# Reshaping a nanobody against a bacterial Tudor domain

An aspartate sits in a loop of our target, with another aspartate right beside it, offering a small patch of negative charge. Nearby strands carry two tryptophans and several valines. The target is a bacterial hypervirulence-associated protein containing a Tudor domain, and the binder is a 119-residue nanobody.

Target sequence: MKDFSTNTEVRWNWGEGHATGYIREKFTDRVVRDIDGTEVVRDADEENPAYLVEQDDGQEVLKSASELEKAET

Starting nanobody: QVQLVESGGGLVQAGGSLRLSCGASGTDFIFNRMGWYRQASGKQRELVASISRGGTPNYADSVKGRFTISRDNAKNTVYLQMNSLKPEDTAVYYCKANYYTSDGGDPYWGQGTQVTVSS

This is the structural model for those sequences.
């Protein structure tokens, strides 16, 4: 089970590359967020929490723990 | 496939101006936050400016008052007006566009355009 602390830099796969951002908030039950005009839902639980991640340009994304890895460099 | 293409870079003397454009092809959707990054030789890529879908800008301190970001959602295009250019602004400038849905979402990146400011 992956668990990330606030402000941990994380990465996830995008196409053939990677995207990164910083953990801002953890959710262990259903979460709904308006992400820059898009409504996003995750059905999080304690075994697969969801995280609000902020990229360096201010763009937020909502990702499940299973989609994330700690950034190595 | 979605592609971002930058244009408008080049060589300019200090104090001059350039206008960068970044257009998207291969999609009809409107991006979430779009923006510009730059990377000078031997340095890490840094945020220059970003703009929300609704048009609210955010600027790095080093460019405030000199650069203006704007977007045209009908054309899927983001612009960077660069005034009062300094040699320190020399870098490859990259466009970034975010697209997000309930199923997930990730940024798209352009290939970059060189901006060189001579003293």

Every structure and binding outcome here is computed, and none is measured in the lab. Numbering runs sequentially along each chain, with no antibody scheme.

At the start, the nanobody's Tyr37, Leu47, Ser50, Lys96 and Asn98 surround that aspartate, the target's Asp57. Nanobody residues Asn32, Arg33 and Arg53 hydrogen-bond to the target's Asp36, while the third binding loop, CDR3, reaches across the strands. Each variant makes two changes to the best nanobody so far, called the parent.

## Arg53 to Leu, Gly104 to Gln

With leucine in place of Arg53 and glutamine in place of Gly104, predicted binding goes down. In the parent, Arg53 in CDR2 makes a backbone hydrogen bond to the target's Asp36, and Gly104 in CDR3 only grazes the target's Arg42. The variant has no reliable pose to explain the drop, and the parent stays.

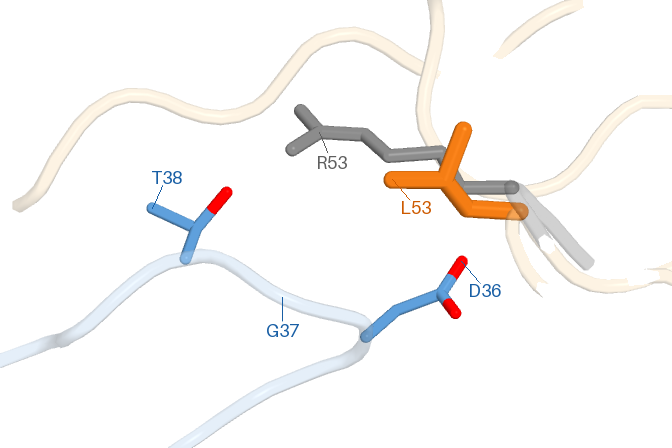
Leucine in place of Arg53 near the target's Asp36, Gly37 and Thr38, with the old side chain gray, the new one orange and target residues blue. The close-ups each come from a single predicted structure, whose polar contacts are dashed; the description keeps to bonds found in a majority of the models.

## Gly104 to Leu, Gly105 to Trp

Here we examine leucine in place of Gly104 and tryptophan in place of Gly105. Together they enhance predicted binding, making this the new parent.

Gly105 hardly reaches the target, but tryptophan nestles against the target's Trp12, Trp14, Ala19, Gln55 and Val61. A broad ring suits this largely nonpolar patch and probably drives the gain, since Leu104 makes no lasting contact. The nanobody's Ser102 also gains a backbone hydrogen bond with the target's Val41, while its Asp106 loses contacts, including a salt bridge to the target's Lys63.

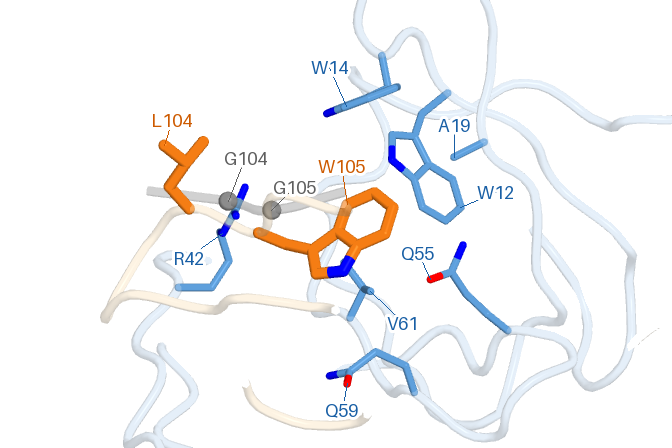
Tryptophan in place of Gly105 and leucine in place of Gly104, with the target's Trp12, Trp14, Ala19, Gln55 and Val61.

## Arg53 to Ile, Ser102 to Ile

Given isoleucine in place of both Arg53 and Ser102, the variant is expected to fall far short of the parent. Ile53 keeps the backbone bond to the target's Asp36 and adds packing there. Ile102, however, loses the bond to the target's Val41, perhaps because a bulky side chain branching so near the backbone hinders pairing with that strand.

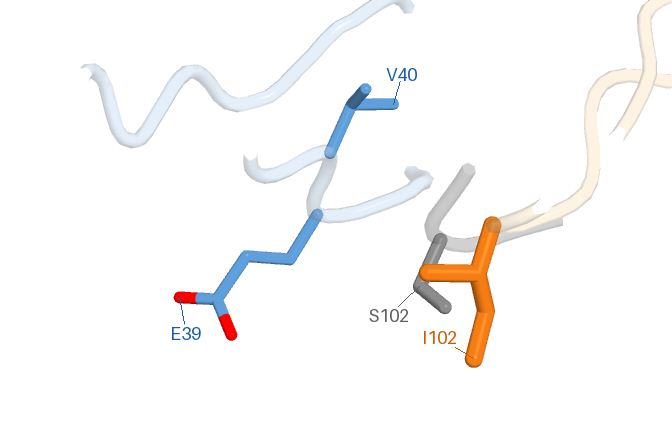
Isoleucine in place of Ser102, beside the target's Glu39 and Val40.

## Ser102 to Tyr, Asp106 to Asn

With tyrosine in place of Ser102 and asparagine in place of Asp106, predicted binding goes up. Tyr102 keeps the backbone bond to the target's Val41 and lays its ring against that residue. Asn106 settles onto the target's Trp14, which Asp106 only brushed, and a neutral amide may be easier to bury there than a charge. Either could help, and both carry forward.

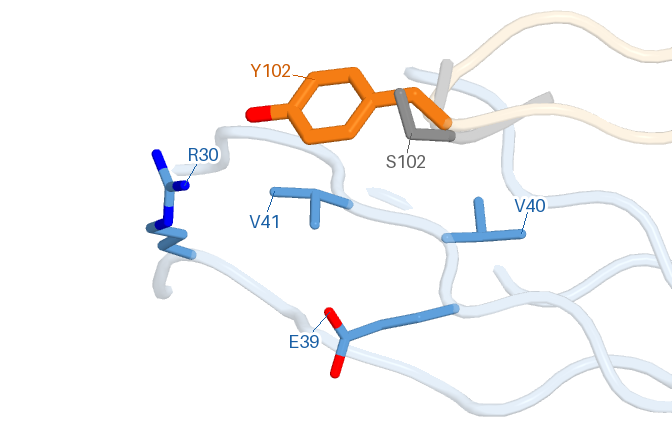
Tyrosine in place of Ser102, with the target's Arg30, Glu39, Val40 and Val41.

## Tyr102 to Trp, Pro107 to Val

Next come tryptophan in place of Tyr102 and valine in place of Pro107, which diminish predicted binding. Trp102 holds the backbone bond to the target's Val41 but no longer packs there, and the nanobody's Tyr37 loses its packing on the target's Asp57. Val107 rests on the target's Trp14 as proline did. The larger ring may simply fit less well.

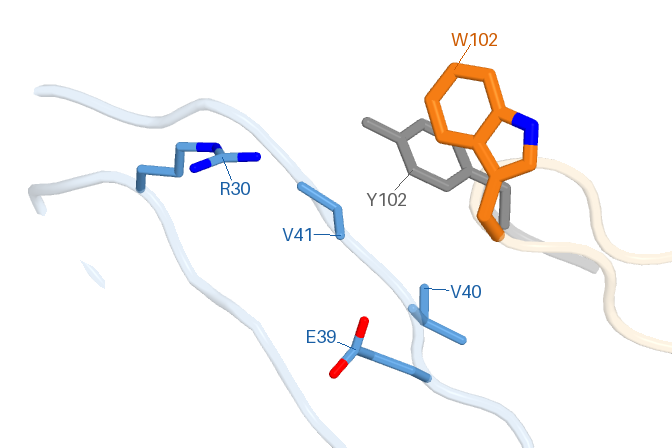
Tryptophan in place of Tyr102, with the target's Arg30, Glu39, Val40 and Val41.

## Tyr102 to Ser, Trp105 to Gly

Given serine in place of Tyr102 and glycine in place of Trp105, the variant is expected to bind far more weakly than the parent. Glycine leaves the nonpolar patch uncovered, Ser102 misses the target's Val41, and the nanobody's Asn98 loses its hydrogen bond to the target's Asp57. Serine made the Val41 bond when Trp105 was present, so the tryptophan may position the whole loop.

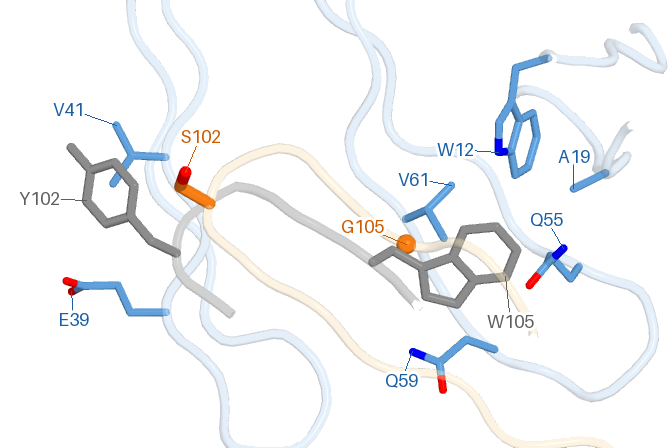
Glycine in place of Trp105 and serine in place of Tyr102, with the target's Trp12, Ala19, Val41 and Val61.

## Trp105 to Gly, Asn106 to Asp

With glycine in place of Trp105 and aspartate in place of Asn106, predicted binding drops sharply. Both parent residues lean on the target's Trp14, and without them no dependable pose emerges. An earlier parent accommodated Asp106, so the missing tryptophan is the likelier cause.

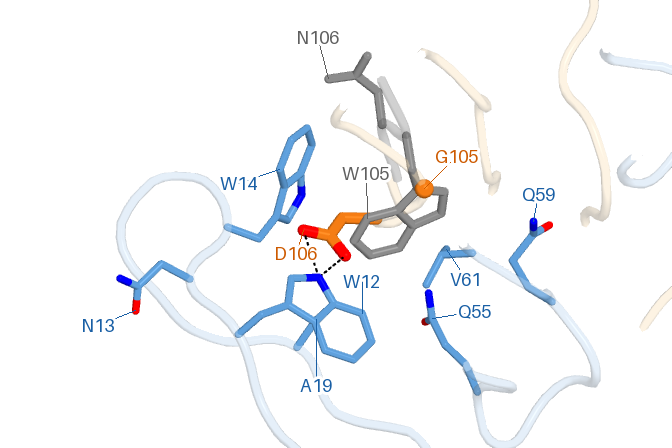
Glycine in place of Trp105 and aspartate in place of Asn106, near the target's Trp12, Trp14 and Val61.

## Tyr100 to His, Asn106 to Leu

Here we try histidine in place of Tyr100 and leucine in place of Asn106. Predicted binding is about the same, so the parent stays. The smaller His100 in CDR3 still reaches the target's Ile35, Thr38 and Val40, but gives up the target's Val61 and Leu62. Leu106 takes over the packing on the target's Trp14. Both positions seem to have some latitude, unless the effects cancel.

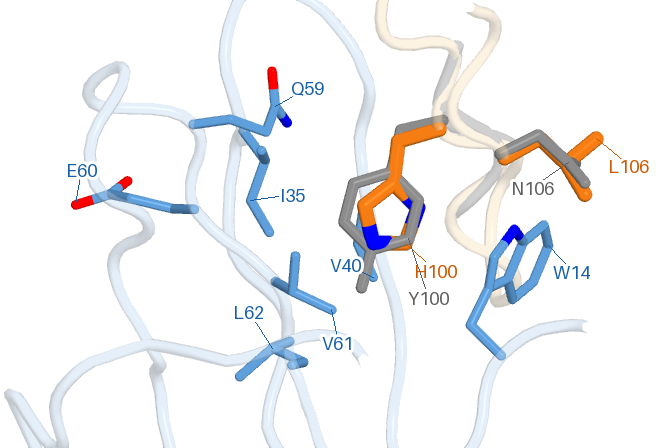
Histidine in place of Tyr100 and leucine in place of Asn106, with the target's Trp14, Ile35, Val40, Val61 and Leu62.

## Arg33 to Tyr, Tyr100 to Trp

Given tyrosine in place of Arg33 and tryptophan in place of Tyr100, the variant is expected to trail the parent by a wide margin. Its pose is uncertain. Arg33 in CDR1 normally lies along the target's Asp57, Gly58 and Gln59, so replacing it removes a positive charge from an acidic area. Tryptophan could also crowd the target's Ile35 and Val40.

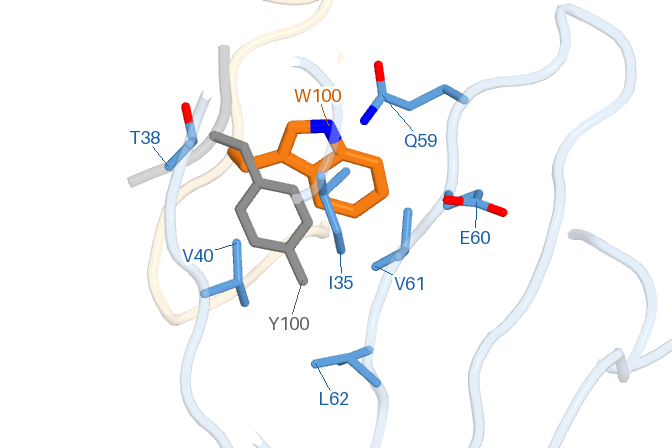
Tryptophan in place of Tyr100, overlaid on the parent's pose with the target's Ile35, Val40 and Val61.

## Arg53 to Asn, Lys96 to Arg

With asparagine in place of Arg53 and arginine in place of Lys96, predicted binding falls steeply, and no trustworthy pose remains. Lys96 in CDR3 forms a salt bridge with the target's Asp57. Arginine keeps the charge, but its wider tip may not fit that busy spot. Losing Arg53's charge near the target's Asp36 could matter too.

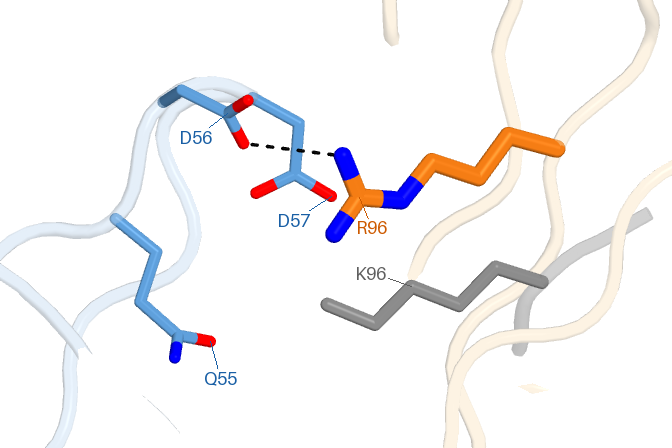
Arginine in place of Lys96, with the target's Gln55, Asp56 and Asp57.

## Tyr102 to Arg, Pro107 to Ile

Now consider arginine in place of Tyr102 and isoleucine in place of Pro107. Predicted binding is greatly diminished. The parent's residues rest on the target's Val41 and Trp14, respectively, but the variant cannot be placed with confidence. A charge may sit poorly against the valine, though this pair alone cannot separate the changes.

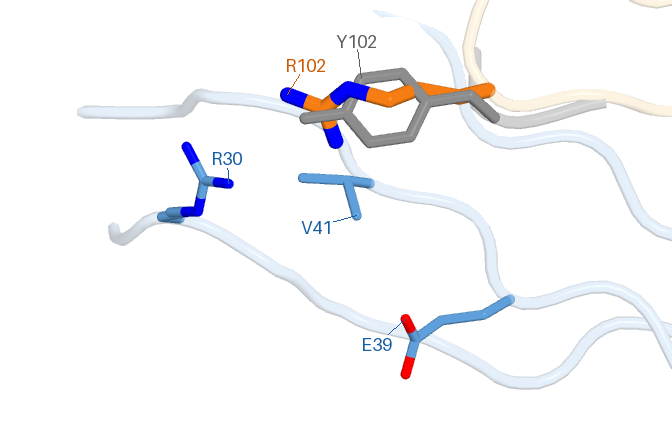
Arginine in place of Tyr102, overlaid on the parent's pose with the target's Arg30, Glu39 and Val41.

## Ser50 to Lys, Tyr102 to Asp

Given lysine in place of Ser50 and aspartate in place of Tyr102, the variant is expected to fall well below the parent, and its pose is unresolved. Little Ser50 in CDR2 hydrogen-bonds to the backbone of the target's Asp57, where lysine may lack room despite its complementary charge. Asp102 would bring an acid close to the target's Glu39.

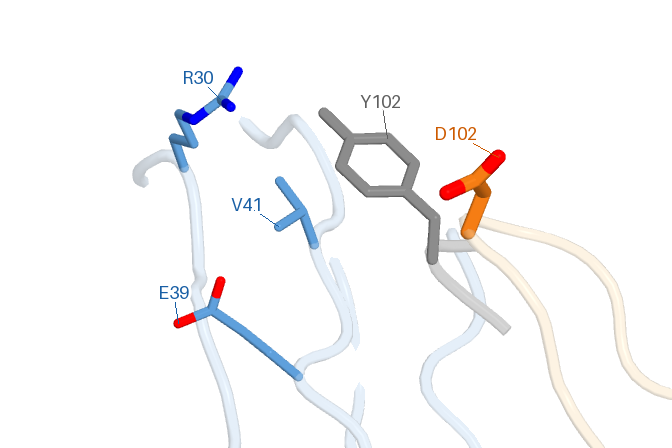
Aspartate in place of Tyr102, overlaid on the parent's pose with the target's Arg30, Glu39 and Val41.

## Tyr100 to Leu, Pro107 to Ile

With leucine in place of Tyr100 and isoleucine in place of Pro107, predicted binding rises, giving a new parent. Leu100 makes fewer contacts than tyrosine, packing only on the target's Ile35 and Thr38, while Ile107 stays on the target's Trp14. The nanobody's Trp105 and Arg33 gain hydrogen bonds to the target's Gln55 and Gln59, respectively, although Tyr102 loses its packing.

The contacts do not fully explain the gain; the loop may seat better overall. Since Ile107 is tolerated here, Arg102 probably caused the earlier loss.

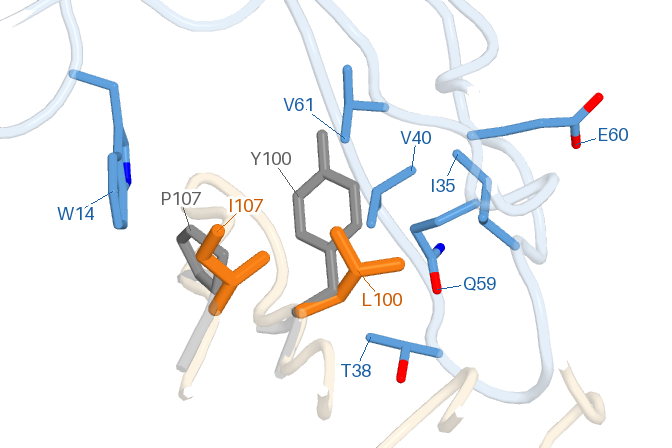
Leucine in place of Tyr100 and isoleucine in place of Pro107, with the target's Trp14, Ile35, Thr38 and Val40.

## Tyr102 to Ala, Leu104 to Lys

Here we examine alanine in place of Tyr102 and lysine in place of Leu104. Predicted binding is much reduced, with no convincing pose. In the parent, Tyr102 holds the target's Val41 through its backbone alone and Leu104 has no stable contact, so the contacts offer little explanation. These side chains may help shape CDR3.

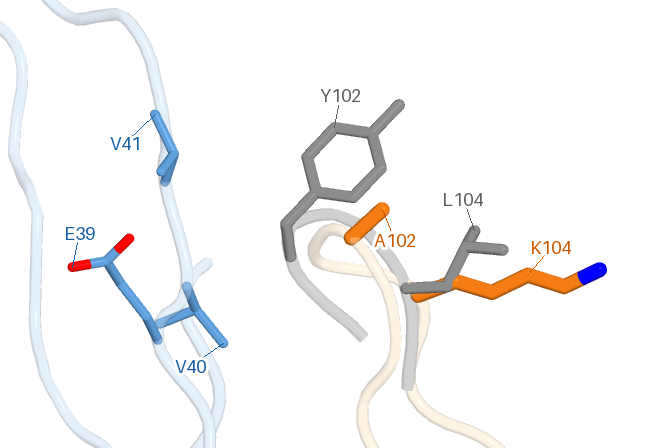
Alanine in place of Tyr102 and lysine in place of Leu104, overlaid on the parent's pose with the target's Glu39, Val40 and Val41.

## Asn58 to Arg, Asn98 to His

Given arginine in place of Asn58 and histidine in place of Asn98, the variant is expected to surpass the parent, and it takes over that role. Asn58 in CDR2 only skims the target, whereas the longer, positive arginine forms a salt bridge with the target's Glu54 and packs on the target's Gly58.

His98 in CDR3 keeps asparagine's hydrogen bond to the target's Asp57 and adds packing against it. The framework's Tyr37 now bonds to that aspartate's side chain too, though the nanobody's Trp105 loses its hydrogen bond. Both changes suit an acidic loop, and either may contribute.

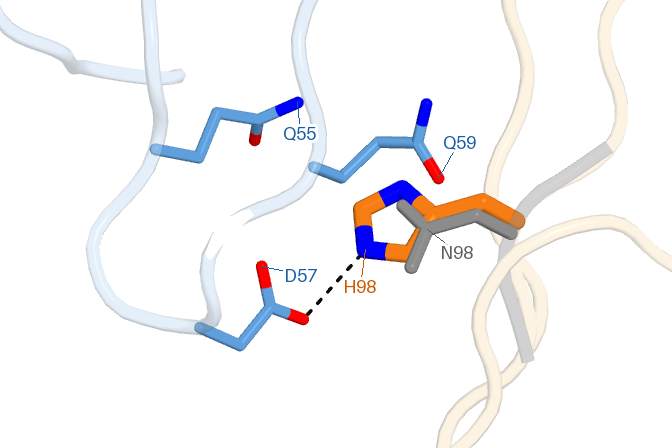
Histidine in place of Asn98, with the target's Gln55, Asp57 and Gln59.

## Lys96 to Pro, Tyr102 to Phe

With proline in place of Lys96 and phenylalanine in place of Tyr102, predicted binding plunges and the pose becomes unreliable. Phenylalanine removes only a hydroxyl from a residue that grips by its backbone. Proline is the stronger suspect, since it removes the salt bridge to the target's Asp57 and constrains the base of CDR3.

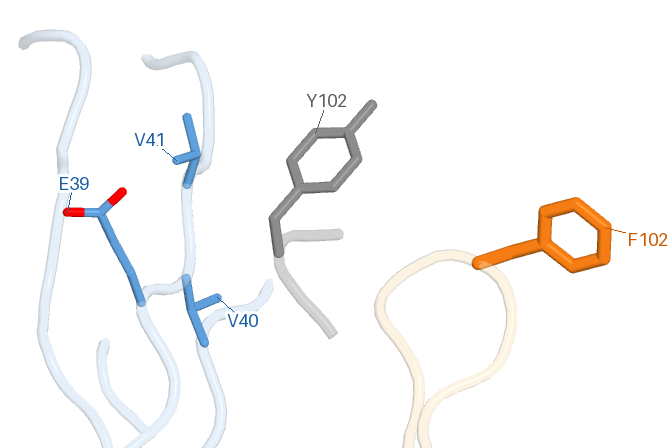
Phenylalanine in place of Tyr102, overlaid on the parent's pose with the target's Glu39, Val40 and Val41.

## Arg53 to Tyr, Trp105 to Met

Consider tyrosine in place of Arg53 and methionine in place of Trp105, which lower predicted binding. Tyr53 keeps the backbone bond to the target's Asp36 and adds packing. Met105 shifts to the target's Val40, Val61 and Lys63, abandoning the target's two tryptophans. A flexible nonpolar chain seems only a partial substitute for the flat ring, though losing Arg53 may also count.

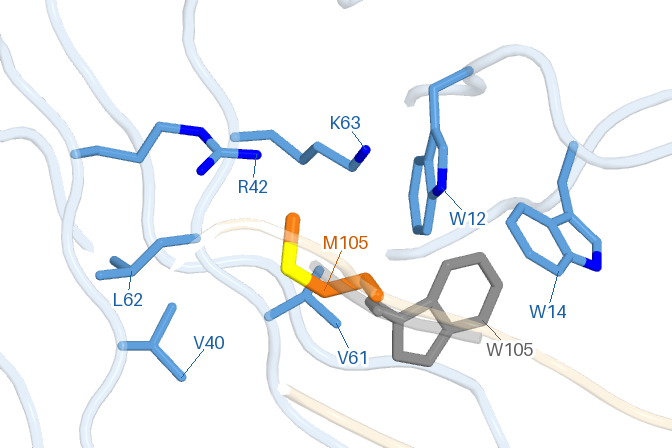
Methionine in place of Trp105, with the target's Trp12, Trp14, Val40, Val61 and Lys63.

## Tyr102 to Pro, Ile107 to Pro

Given proline in place of both Tyr102 and Ile107, the variant is expected to bind far less well than the parent. Pro107, familiar from earlier parents, still reaches the target's Trp14. Pro102 lacks a backbone NH and loses the bond to the target's Val41, making it the likelier cause. Despite some new contacts, the nanobody's Asn32 and Arg33 also lose their hydrogen bonds to the target's Asp36.

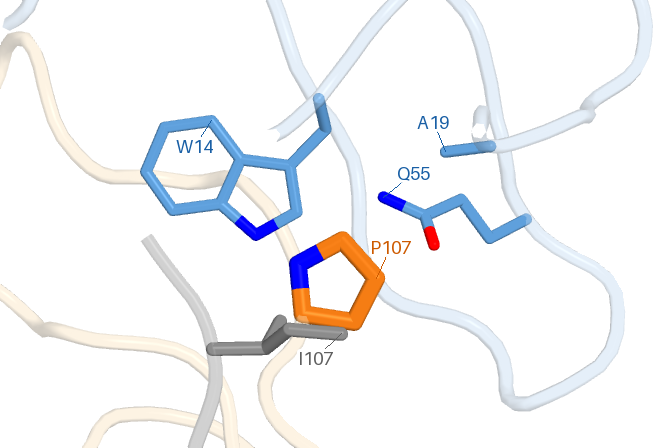
Proline in place of Ile107, with the target's Trp14, Ala19 and Gln55.

## What this target wants

The best design is the variant that introduces Arg58 and His98, and it inherits Leu100, Tyr102, Leu104, Trp105, Asn106 and Ile107. It is predicted to bind far better than the start, with a confidently modelled interface.

Final nanobody: QVQLVESGGGLVQAGGSLRLSCGASGTDFIFNRMGWYRQASGKQRELVASISRGGTPRYADSVKGRFTISRDNAKNTVYLQMNSLKPEDTAVYYCKAHYLTYDLWNIYWGQGTQVTVSS

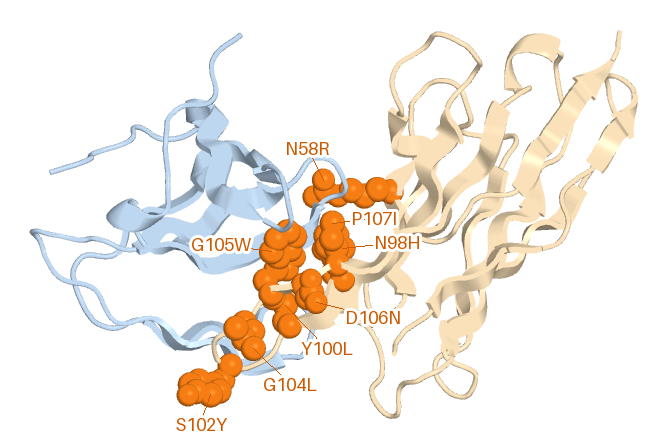
The final complex, with the target pale blue, the nanobody pale orange and side chains that differ from the start as orange spheres.

The predictions favor a large aromatic ring at nanobody position 105, covering the target's Trp12, Trp14, Ala19 and Val61. Beside it, a neutral residue at 106 and a nonpolar one at 107 suit the target's Trp14. A modest nonpolar side chain at 100 is enough for the target's Ile35. Position 102 needs to pair its backbone with the target's Val41, and tyrosine is the best-supported choice.

Around the target's Asp57, the predictions favor hydrogen bond donors and well-placed positive charge: the nanobody's Tyr37, Ser50, Lys96 and His98, with Arg58 reaching the target's Glu54. The nanobody's Asn32, Arg33 and Arg53 hold the loop around the target's Asp36.

The predictions argue against shrinking Trp105, putting proline or a charge at 102, or replacing Arg33, Ser50, Arg53 or Lys96. Because every change comes paired with another, those warnings are firmest where the pattern repeats, above all at Trp105.